# A nanobody against a Gemmiger recombinase family protein

The target is a recombinase family protein from Gemmiger, possibly just one domain of it.

Target sequence: MIVVECLYTSNEIEEETILREQQKRCLAAAASYGWAVRREVFEPLQLSARGMDDRTGIQTILDDVCNRRFDLLMIASMDRLSYDKEEVKAFLAEMGLNGISIFNVGSNTVTLASGWDLMAFIRQMISPENGGDAQ

Starting nanobody, numbered sequentially along the chain: QVQLVEYGGGSVQAGGYLRLSCVASGSLLDFSIVGWYRQAPGKERELVASISSGGSTDYADSVKGRFTISRDNAKNTVYLQMNSLKPEDTAVYYCAALREGEFPILYWGQGTQVTVSS

Structure prediction before any mutation:
């Protein structure tokens, strides 16, 4: 069973709607695939606008990454990680070292960690035993 | 962003044929491998057929000789020609593709229903 963590971030002042919509999309996708949500991290504008080292929400996720507490990070889009391409690249490298992939709900894609069994993952991603229930 | 969309599903009688299409909104040349997968009710998911960017193909034993995977790079489309269809081929068929790079990205479609009646 895939265990996921979700990250929701705002880039606007009216942040409750933006955060709730990301949550709705991520939880619906997790339910449709039968994934267990371990943690949901909310970063309002005052956090998400900082450099990644100062974002306590994403740092909590990175601690879970380093301890291999989950399999897949769910985000609505790659911009939710950072608009700084070097920060995104460094984050992806850390995820890959720990075998954790990123599911982009907006594009319906997965950025694969090194060493993931592609066939096992495809089987779980397109395994909609609970898909009808999530809709 | 790149999307995969499956076409060509439907209902046919046993012994019939169908051709499925997997259309990519971006260049098909960006993918190292494209595959067709299926899931029948009460069955485990299985690889049906795959094709690499170099043209190498692989098939599940249950479809060898009946199904043919091919690609048309100019149309950014991968085809699955399904001949001599049997009721056990009834399933939802999914297209999935792997884009290589520093961080590989997996894409998949929503699937298309194939129903083969006796």
């Amino acid at each position: 069973m895939i265990v996921v963590e979700c990250l929701y971030t705002s880039n606007e002042i009216e942040e409750e709607t933006i955060l709730r919509e990301q949550q709705k999309r991520c939880l619906a996708a997790a339910a449709s695939y039968g994934w267990a949500v371990r943690r949901e991290v909310f970063e309002p504008l005052q956090l998400s606008a900082r450099g990644m080292d100062d974002r306590t929400g994403i740092q909590t996720i990175l601690d879970d990454v380093c301890n291999r507490r989950f399999d897949l990070l769910m985000i609505a889009s790659m911009d939710r990680l950072s608009y700084d391409k070097e920060e995104v690249k460094a984050f992806l490298a850390e995820m890959g070292l720990n075998g954790i992939s990123i599911f982009n709900v907006g594009s319906n894609t997965v950025t694969l960690a090194s060493g993931w069994d592609l066939m096992a993952f495809i089987r779980q991603m397109i395994s909609p035993e609970n898909g009808g229930d999530a809709q | 962003q790149v999307q995969l969309v499956e076409y060509g599903g439907g209902s046919v009688q046993a012994g019939g044929y169908l051709r499925l299409s997997c259309v990519a909104s971006g260049s098909l040349l960006d993918f190292s491998i494209v595959g067709w997968y299926r899931q029948a009710p009460g069955k485990e998911r299985e690889l049906v057929a795959s094709i690499s960017s170099g043209g190498s193909t692989d098939y599940a034993d249950s479809v060898k000789g009946r199904f043919t995977i091919s690609r048309d790079n100019a149309k950014n489309t991968v085809y699955l020609q399904m001949n001599s269809l049997k009721p056990e081929d009834t399933a939802v068929y999914y297209c999935a593709a792997l884009r290589e790079g520093e961080f590989p990205i997996l894409y998949w479609g929503q699937g298309t229903q194939v129903t083969v009646s006796s």

All structures and binding outcomes here come from computation rather than measurement.

## The stem of CDR3

Should I expect A96Y to leave binding intact, or change it?

Prediction: Change it, for the better. In the binder's CDR3 loop, Ala96 only grazes target Ile122, and Tyr96 only grazes target Leu118, while binder Tyr37 loses its packing against target Met119. The larger ring may fill space beside this hydrophobic helix, but such light contacts do not explain the gain. This design becomes the current lead.

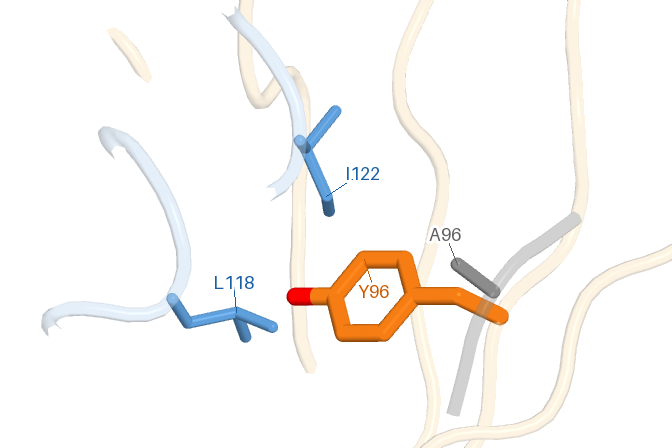
A96Y near target Leu118 and Ile122, with the old side chain gray, the new one orange and target residues blue. Here and below, any dashes link polar atoms that lie close in one sampled model; the text counts only contacts that most of the models share.

## CDR3 along the target's strand and helices

Does the design with L106Y and Y107S show enhanced predicted affinity over the current lead?

Prediction: No, greatly diminished. Binder Leu106 makes a backbone hydrogen bond with target Val110 and nestles against target Leu112, Leu118 and Phe121. Tyrosine keeps all but the Phe121 contact, and binder Ser107 still rests on target Thr109. A bulky, polar-tipped ring may suit this greasy patch poorly, though this pair alone cannot show which mutation is responsible. Neither is kept.

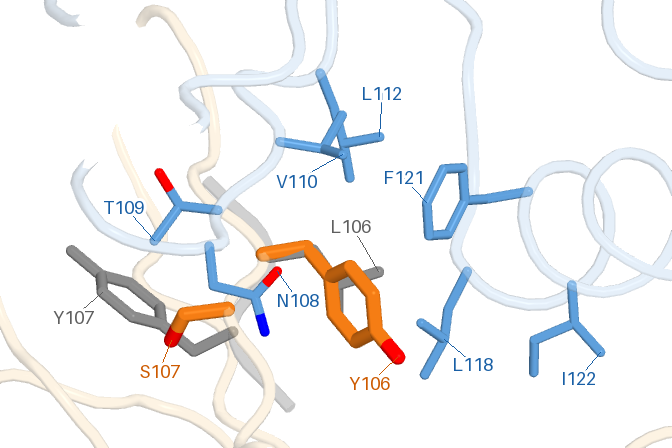
L106Y and Y107S with target Thr109, Val110, Leu112, Leu118 and Phe121.

Does pairing F103Q with L106F weaken predicted binding?

Prediction: Yes, it does. Binder Phe103 lies against Lys89, Leu92 and Ala93 on a target helix. Glutamine hydrogen-bonds to the Leu92 backbone and touches target Leu92 and Thr111, perhaps a poor trade for a broad nonpolar face. Binder Phe106 keeps leucine's contacts and adds target Ile122, while binder Trp108 loses its packing on target Tyr33. The current lead stands.

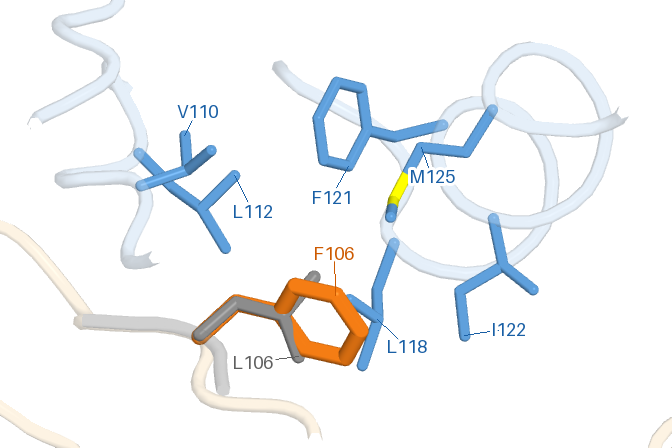
L106F among target Val110, Leu112, Leu118, Phe121 and Ile122.

Pick the word for predicted binding with F103M and P104W: stronger or weaker?

Prediction: Weaker, by a wide margin. Like glutamine, binder Met103 touches target Leu92 and Thr111 but gives up Lys89 and Ala93. Binder Trp104 retains proline's backbone hydrogen bond with target Leu112 and adds packing there. Losing the ring at 103, the stiffness of proline, or both could be the cost. Both mutations are dropped.

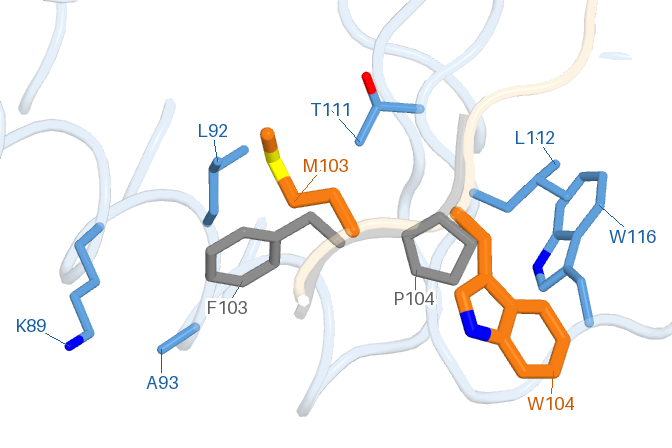
F103M and P104W with target Lys89, Leu92, Ala93, Thr111 and Leu112.

How would binding shift if the binder took on Y107S alone?

Prediction: It would probably not shift. Binder Tyr107 leans on target Thr109, whereas serine just brushes Asn108 and Thr109. Binder Trp108 loses contact with target Thr109 and Met125, while binder Tyr37 and Pro104 gain packing on target Ile126 and Leu112, respectively. The ring at 107 seems dispensable, which points to L106Y as the likely burden in the earlier pair. The current lead keeps Tyr107.

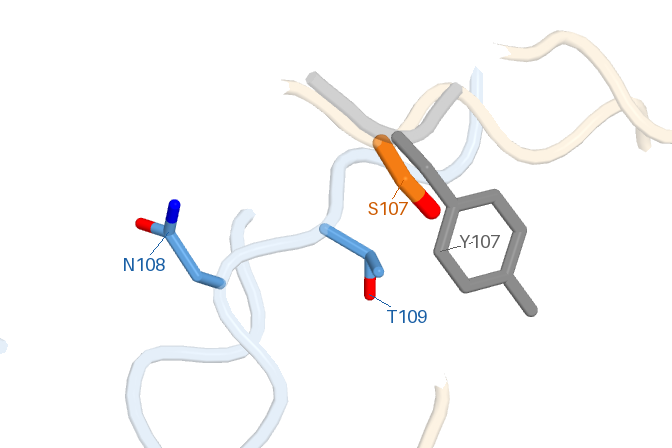
Y107S beside target Asn108 and Thr109.

If I introduce E102G and F103L, does predicted binding go down?

Prediction: Yes, it drops. Binder Glu102 forms a salt bridge with target Lys89, and glycine has no lasting contact. Binder Leu103 meets target Leu92 and Thr111 but misses Lys89 and Ala93. Both links to Lys89 vanish together, so either could matter, and new packing between binder Pro104 and target Leu112 apparently does not compensate. The design is set aside.

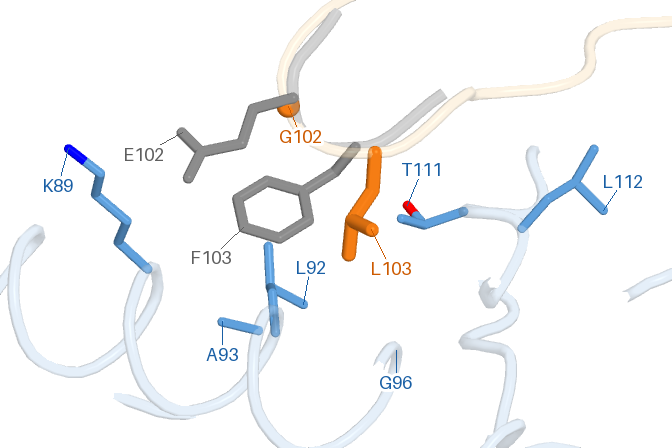
E102G and F103L near target Lys89, Leu92, Ala93 and Thr111.

Should I expect E102D with L106P to leave binding intact, or change it?

Prediction: Change it, much for the worse. No reliable bound arrangement emerges, so the new contacts are unknown. Proline lacks a backbone amide hydrogen and could disrupt the pairing of binder residue 106 with target Val110. Aspartate, shorter than glutamate, might also struggle to reach target Lys89. Neither mutation carries forward.

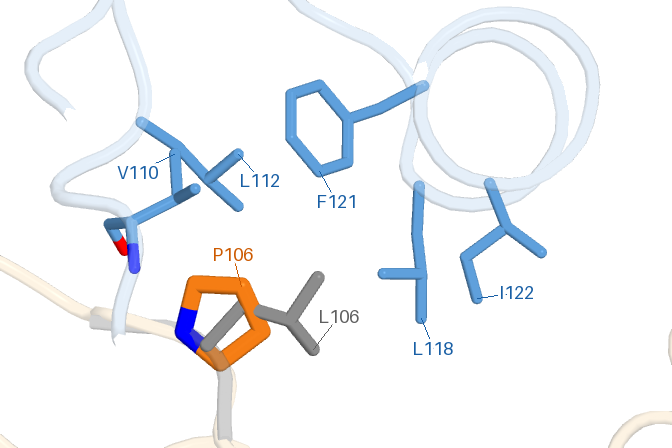
L106P laid onto the current lead's pose, near target Val110, Leu112, Leu118 and Phe121.

## The CDR3 stem, its strand contacts and CDR2

Does the design with L98R and L106M show enhanced predicted affinity over the current lead?

Prediction: No, sharply diminished. Binder Leu98 sits lightly against target Leu112, part of the patch that binder Leu106 occupies. The variant cannot be placed with confidence. Arginine may bring a charge too near that nonpolar surface, and flexible methionine may fit it less snugly than leucine. The current lead is unchanged.

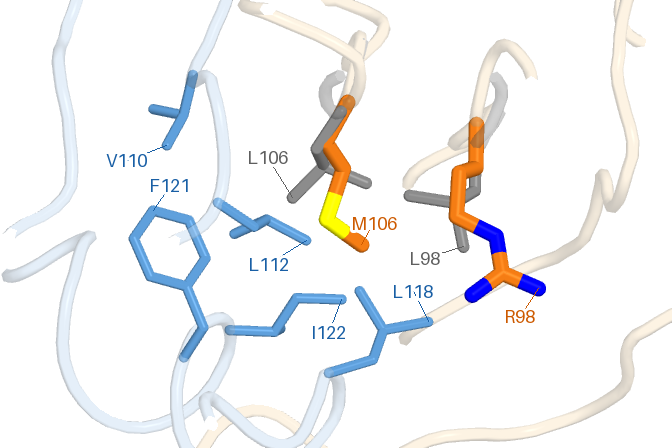
L98R and L106M laid onto the current lead's pose, near target Leu112, Leu118 and Phe121.

Does combining Y96F and I105W weaken predicted binding?

Prediction: Yes, severely. In the current lead, binder Tyr96 skims target Leu118 and binder Ile105 rests on target Thr109. The variant's position is too uncertain to read contacts from. Tryptophan could crowd the target strand, or the lost tyrosine hydroxyl could matter. Both mutations are discarded.

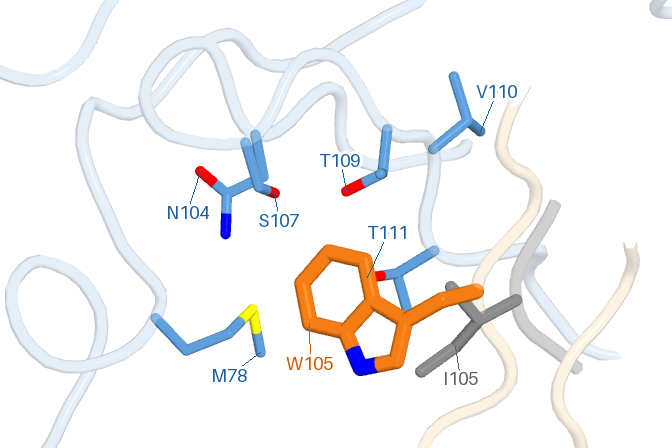
I105W with target Thr109, Val110 and Thr111.

Pick the word for predicted binding with D58N and Y96A: stronger or weaker?

Prediction: Much weaker. Binder Asp58, in CDR2, has no consistent target contact, and the variant yields no trustworthy complex. Y96A undoes the earlier gain, making it a plausible contributor, although removing the charge at 58 may also count. The current lead keeps Asp58 and Tyr96.

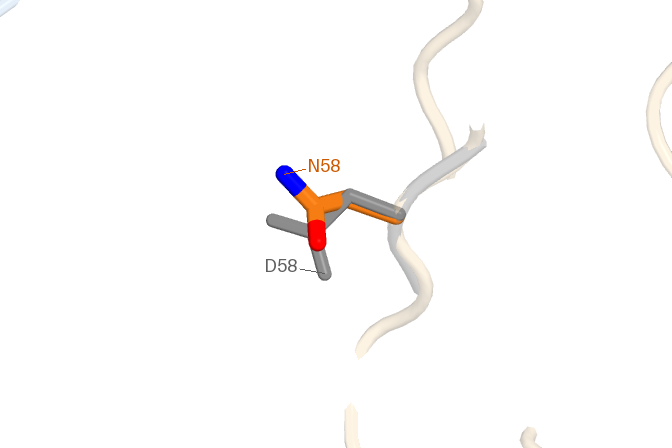
D58N laid onto the current lead's pose, with no target residue near enough to draw.

How would binding shift if the binder took on L98F and I105T?

Prediction: It would probably strengthen. Where binder Leu98 hardly reaches target Leu112, Phe98 presses against both Leu112 and Leu118, plausibly covering more hydrophobic surface. Binder Thr105 exchanges isoleucine's packing on target Thr109 for light touches along Thr109, Val110 and Thr111. Like isoleucine, it is beta-branched, a shape that suits strands. Binder Leu106 also gains target Ile122, while binder Trp108 loses packing on target Tyr33. Neither mutation is tested alone, and together they form the new current lead.

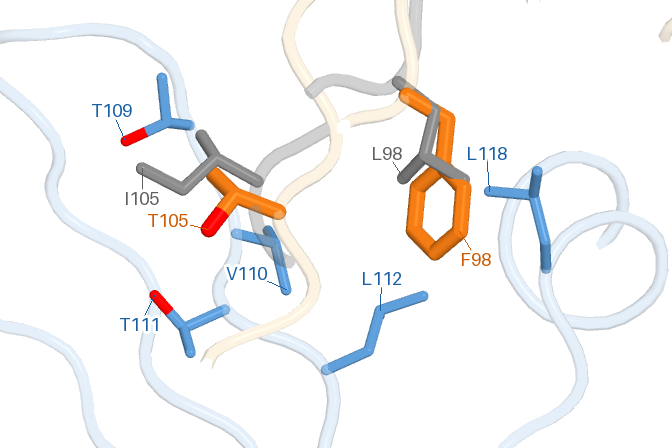
L98F and I105T with target Thr109, Val110, Thr111, Leu112 and Leu118.

## CDR3 around target Val110

If I introduce L106T and Y107N, does predicted binding go down?

Prediction: Yes, it drops steeply. Binder Leu106 now sits against target Leu118, Phe121 and Ile122, with binder Tyr107 on target Thr109. The variant has no dependable placement, but smaller, more polar threonine probably fills leucine's site poorly. Asparagine's share of the loss is unknown. The current lead stays.

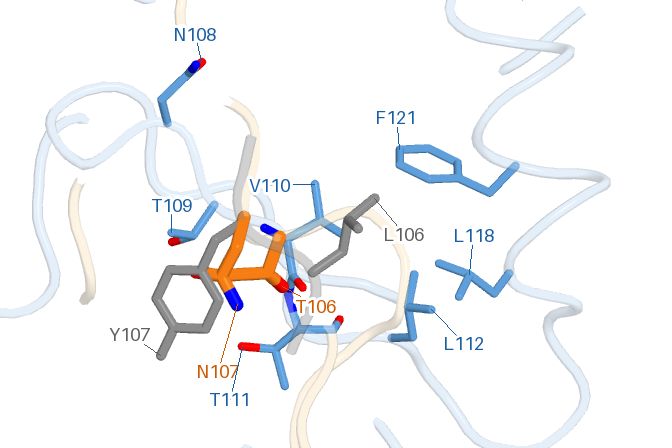
L106T and Y107N laid onto the current lead's pose, near target Thr109, Val110, Leu118 and Phe121.

Should I expect F103L with L106N to leave binding intact, or change it?

Prediction: Change it, greatly for the worse. The pair removes the binder's ring from target Lys89, Leu92 and Ala93 and puts a polar amide where leucine meets target Leu118, Phe121 and Ile122. Two hydrophobic anchors may be failing at once, though no credible complex is available to check this. The design is dropped.

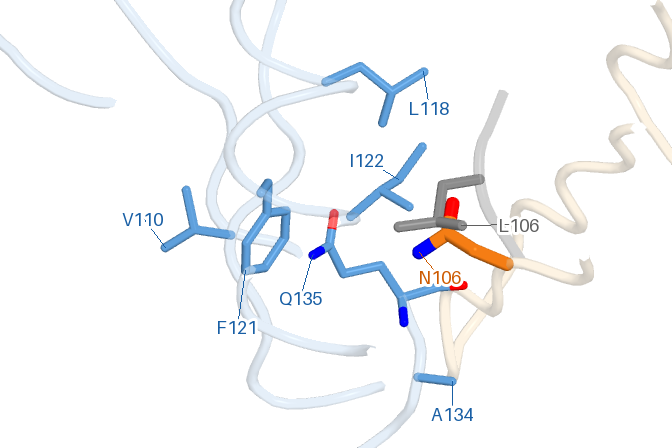
L106N with target Val110, Leu118, Phe121 and Ile122.

Does the design with Y96A and L106Y show enhanced predicted affinity over the current lead?

Prediction: No, heavily diminished. Binder Tyr96 has only glancing contact with target Met119 in the current lead, while binder Leu106 lies firmly against the same helix. How the variant sits is unresolved. Each mutation appears in an earlier unfavorable design, so both may contribute, and neither is retained.

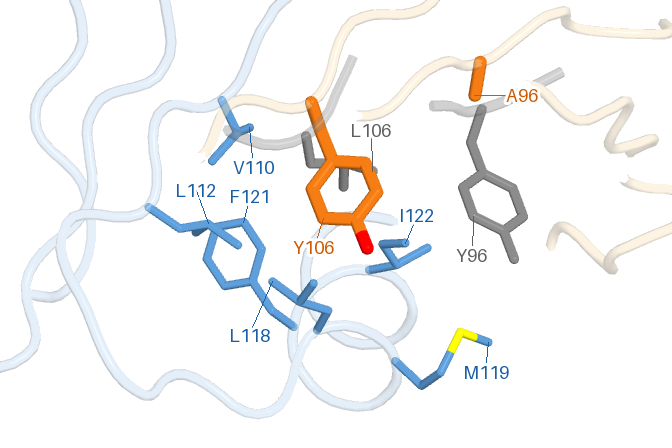
Y96A and L106Y with target Val110, Leu118, Met119, Phe121 and Ile122.

## CDR1 and the edge of CDR3

Does pairing V34T with Y107S weaken predicted binding?

Prediction: No, it strengthens it. Binder residue 34, in CDR1, has no stable target contact as valine or threonine. Binder Ser107 replaces tyrosine's packing with a hydrogen bond to target Thr109, a natural partner for a small hydroxyl side chain. Binder Gln1 gains packing and a hydrogen bond with the target's own Ser107, and binder Thr105 settles onto target Thr111, while binder Trp108 loses target Thr109. Since Y107S alone is neutral in an earlier lead, the gain may depend on Thr34 or on the intervening mutations. This design becomes the current lead.

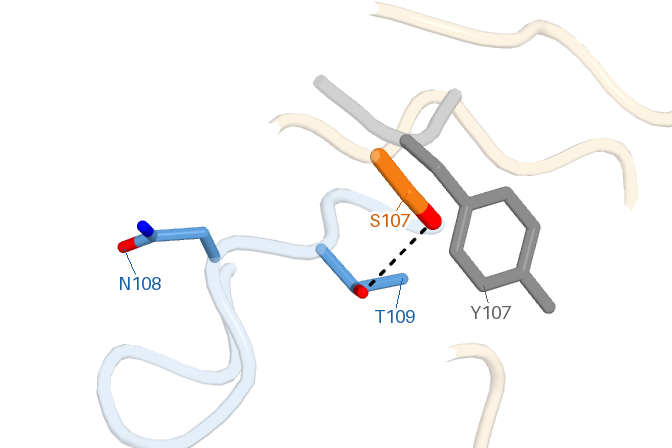
Y107S next to target Asn108 and Thr109.

Pick the word for predicted binding with I33L and L106Y: stronger or weaker?

Prediction: Weaker. Binder Ile33 faintly touches target Leu118, and leucine loses even that. Binder Tyr106 keeps the backbone bond to target Val110 and packing on Leu118 and Ile122, but again gives up Phe121. That repeated loss suggests a poorer fit, although I33L may contribute. Binder Arg45 gains contact with target Ile122, but the current lead remains ahead.

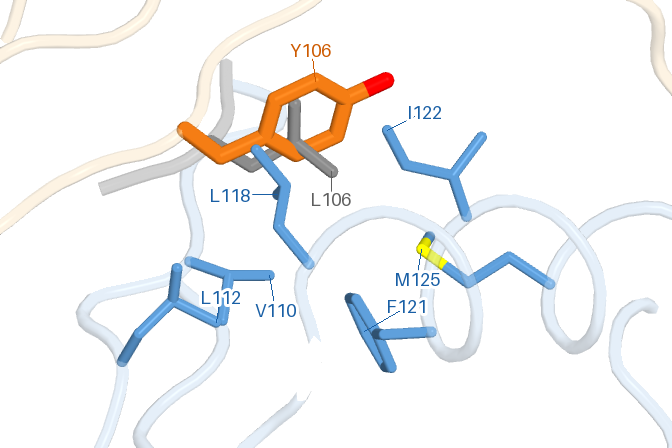
L106Y among target Val110, Leu118, Phe121 and Ile122.

## The whole interface

The best design carries V34T, A96Y, L98F, I105T and Y107S. It is predicted to bind far better than the starting nanobody, with moderate confidence in the modelled interface.

Final sequence: QVQLVEYGGGSVQAGGYLRLSCVASGSLLDFSITGWYRQAPGKERELVASISSGGSTDYADSVKGRFTISRDNAKNTVYLQMNSLKPEDTAVYYCYAFREGEFPTLSWGQGTQVTVSS

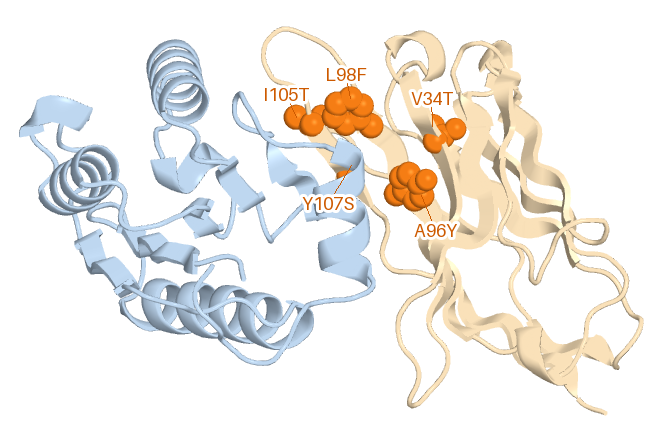
The final complex, with the target pale blue, the binder pale orange and side chains that differ from the start as orange spheres.

The predictions favor a CDR3 that runs along a target strand and presents hydrophobic side chains to the neighboring helices. Binder Pro104, Leu106 and framework Trp108 make backbone hydrogen bonds with target Leu112, Val110 and Asn108, respectively. Trp108 also hydrogen-bonds to target Tyr33 and packs against target Phe103 and Met125, with binder Gln1, Arg45 and Leu47 adding further framework contacts.

On the binder, the favored side chains are leucine at 106 for target Leu118, Phe121 and Ile122, and phenylalanine at 103 for target Lys89, Leu92 and Ala93. Aromatic rings also suit the CDR3 stem, where Tyr96 ends up against target Ile122 and Phe98 covers target Leu112 and Leu118. Small hydroxyl side chains at 105 and 107 fit beside the target's strand threonines.

The predictions disfavor returning binder position 96 to alanine or replacing binder Phe103 or Leu106, even with other hydrophobic residues. Designs with arginine at 98 or tryptophan at 104 or 105 also fare badly. Each of these losses involves paired mutations, so the firmest advice comes from the repeated pattern: keep leucine at 106 and phenylalanine at 103.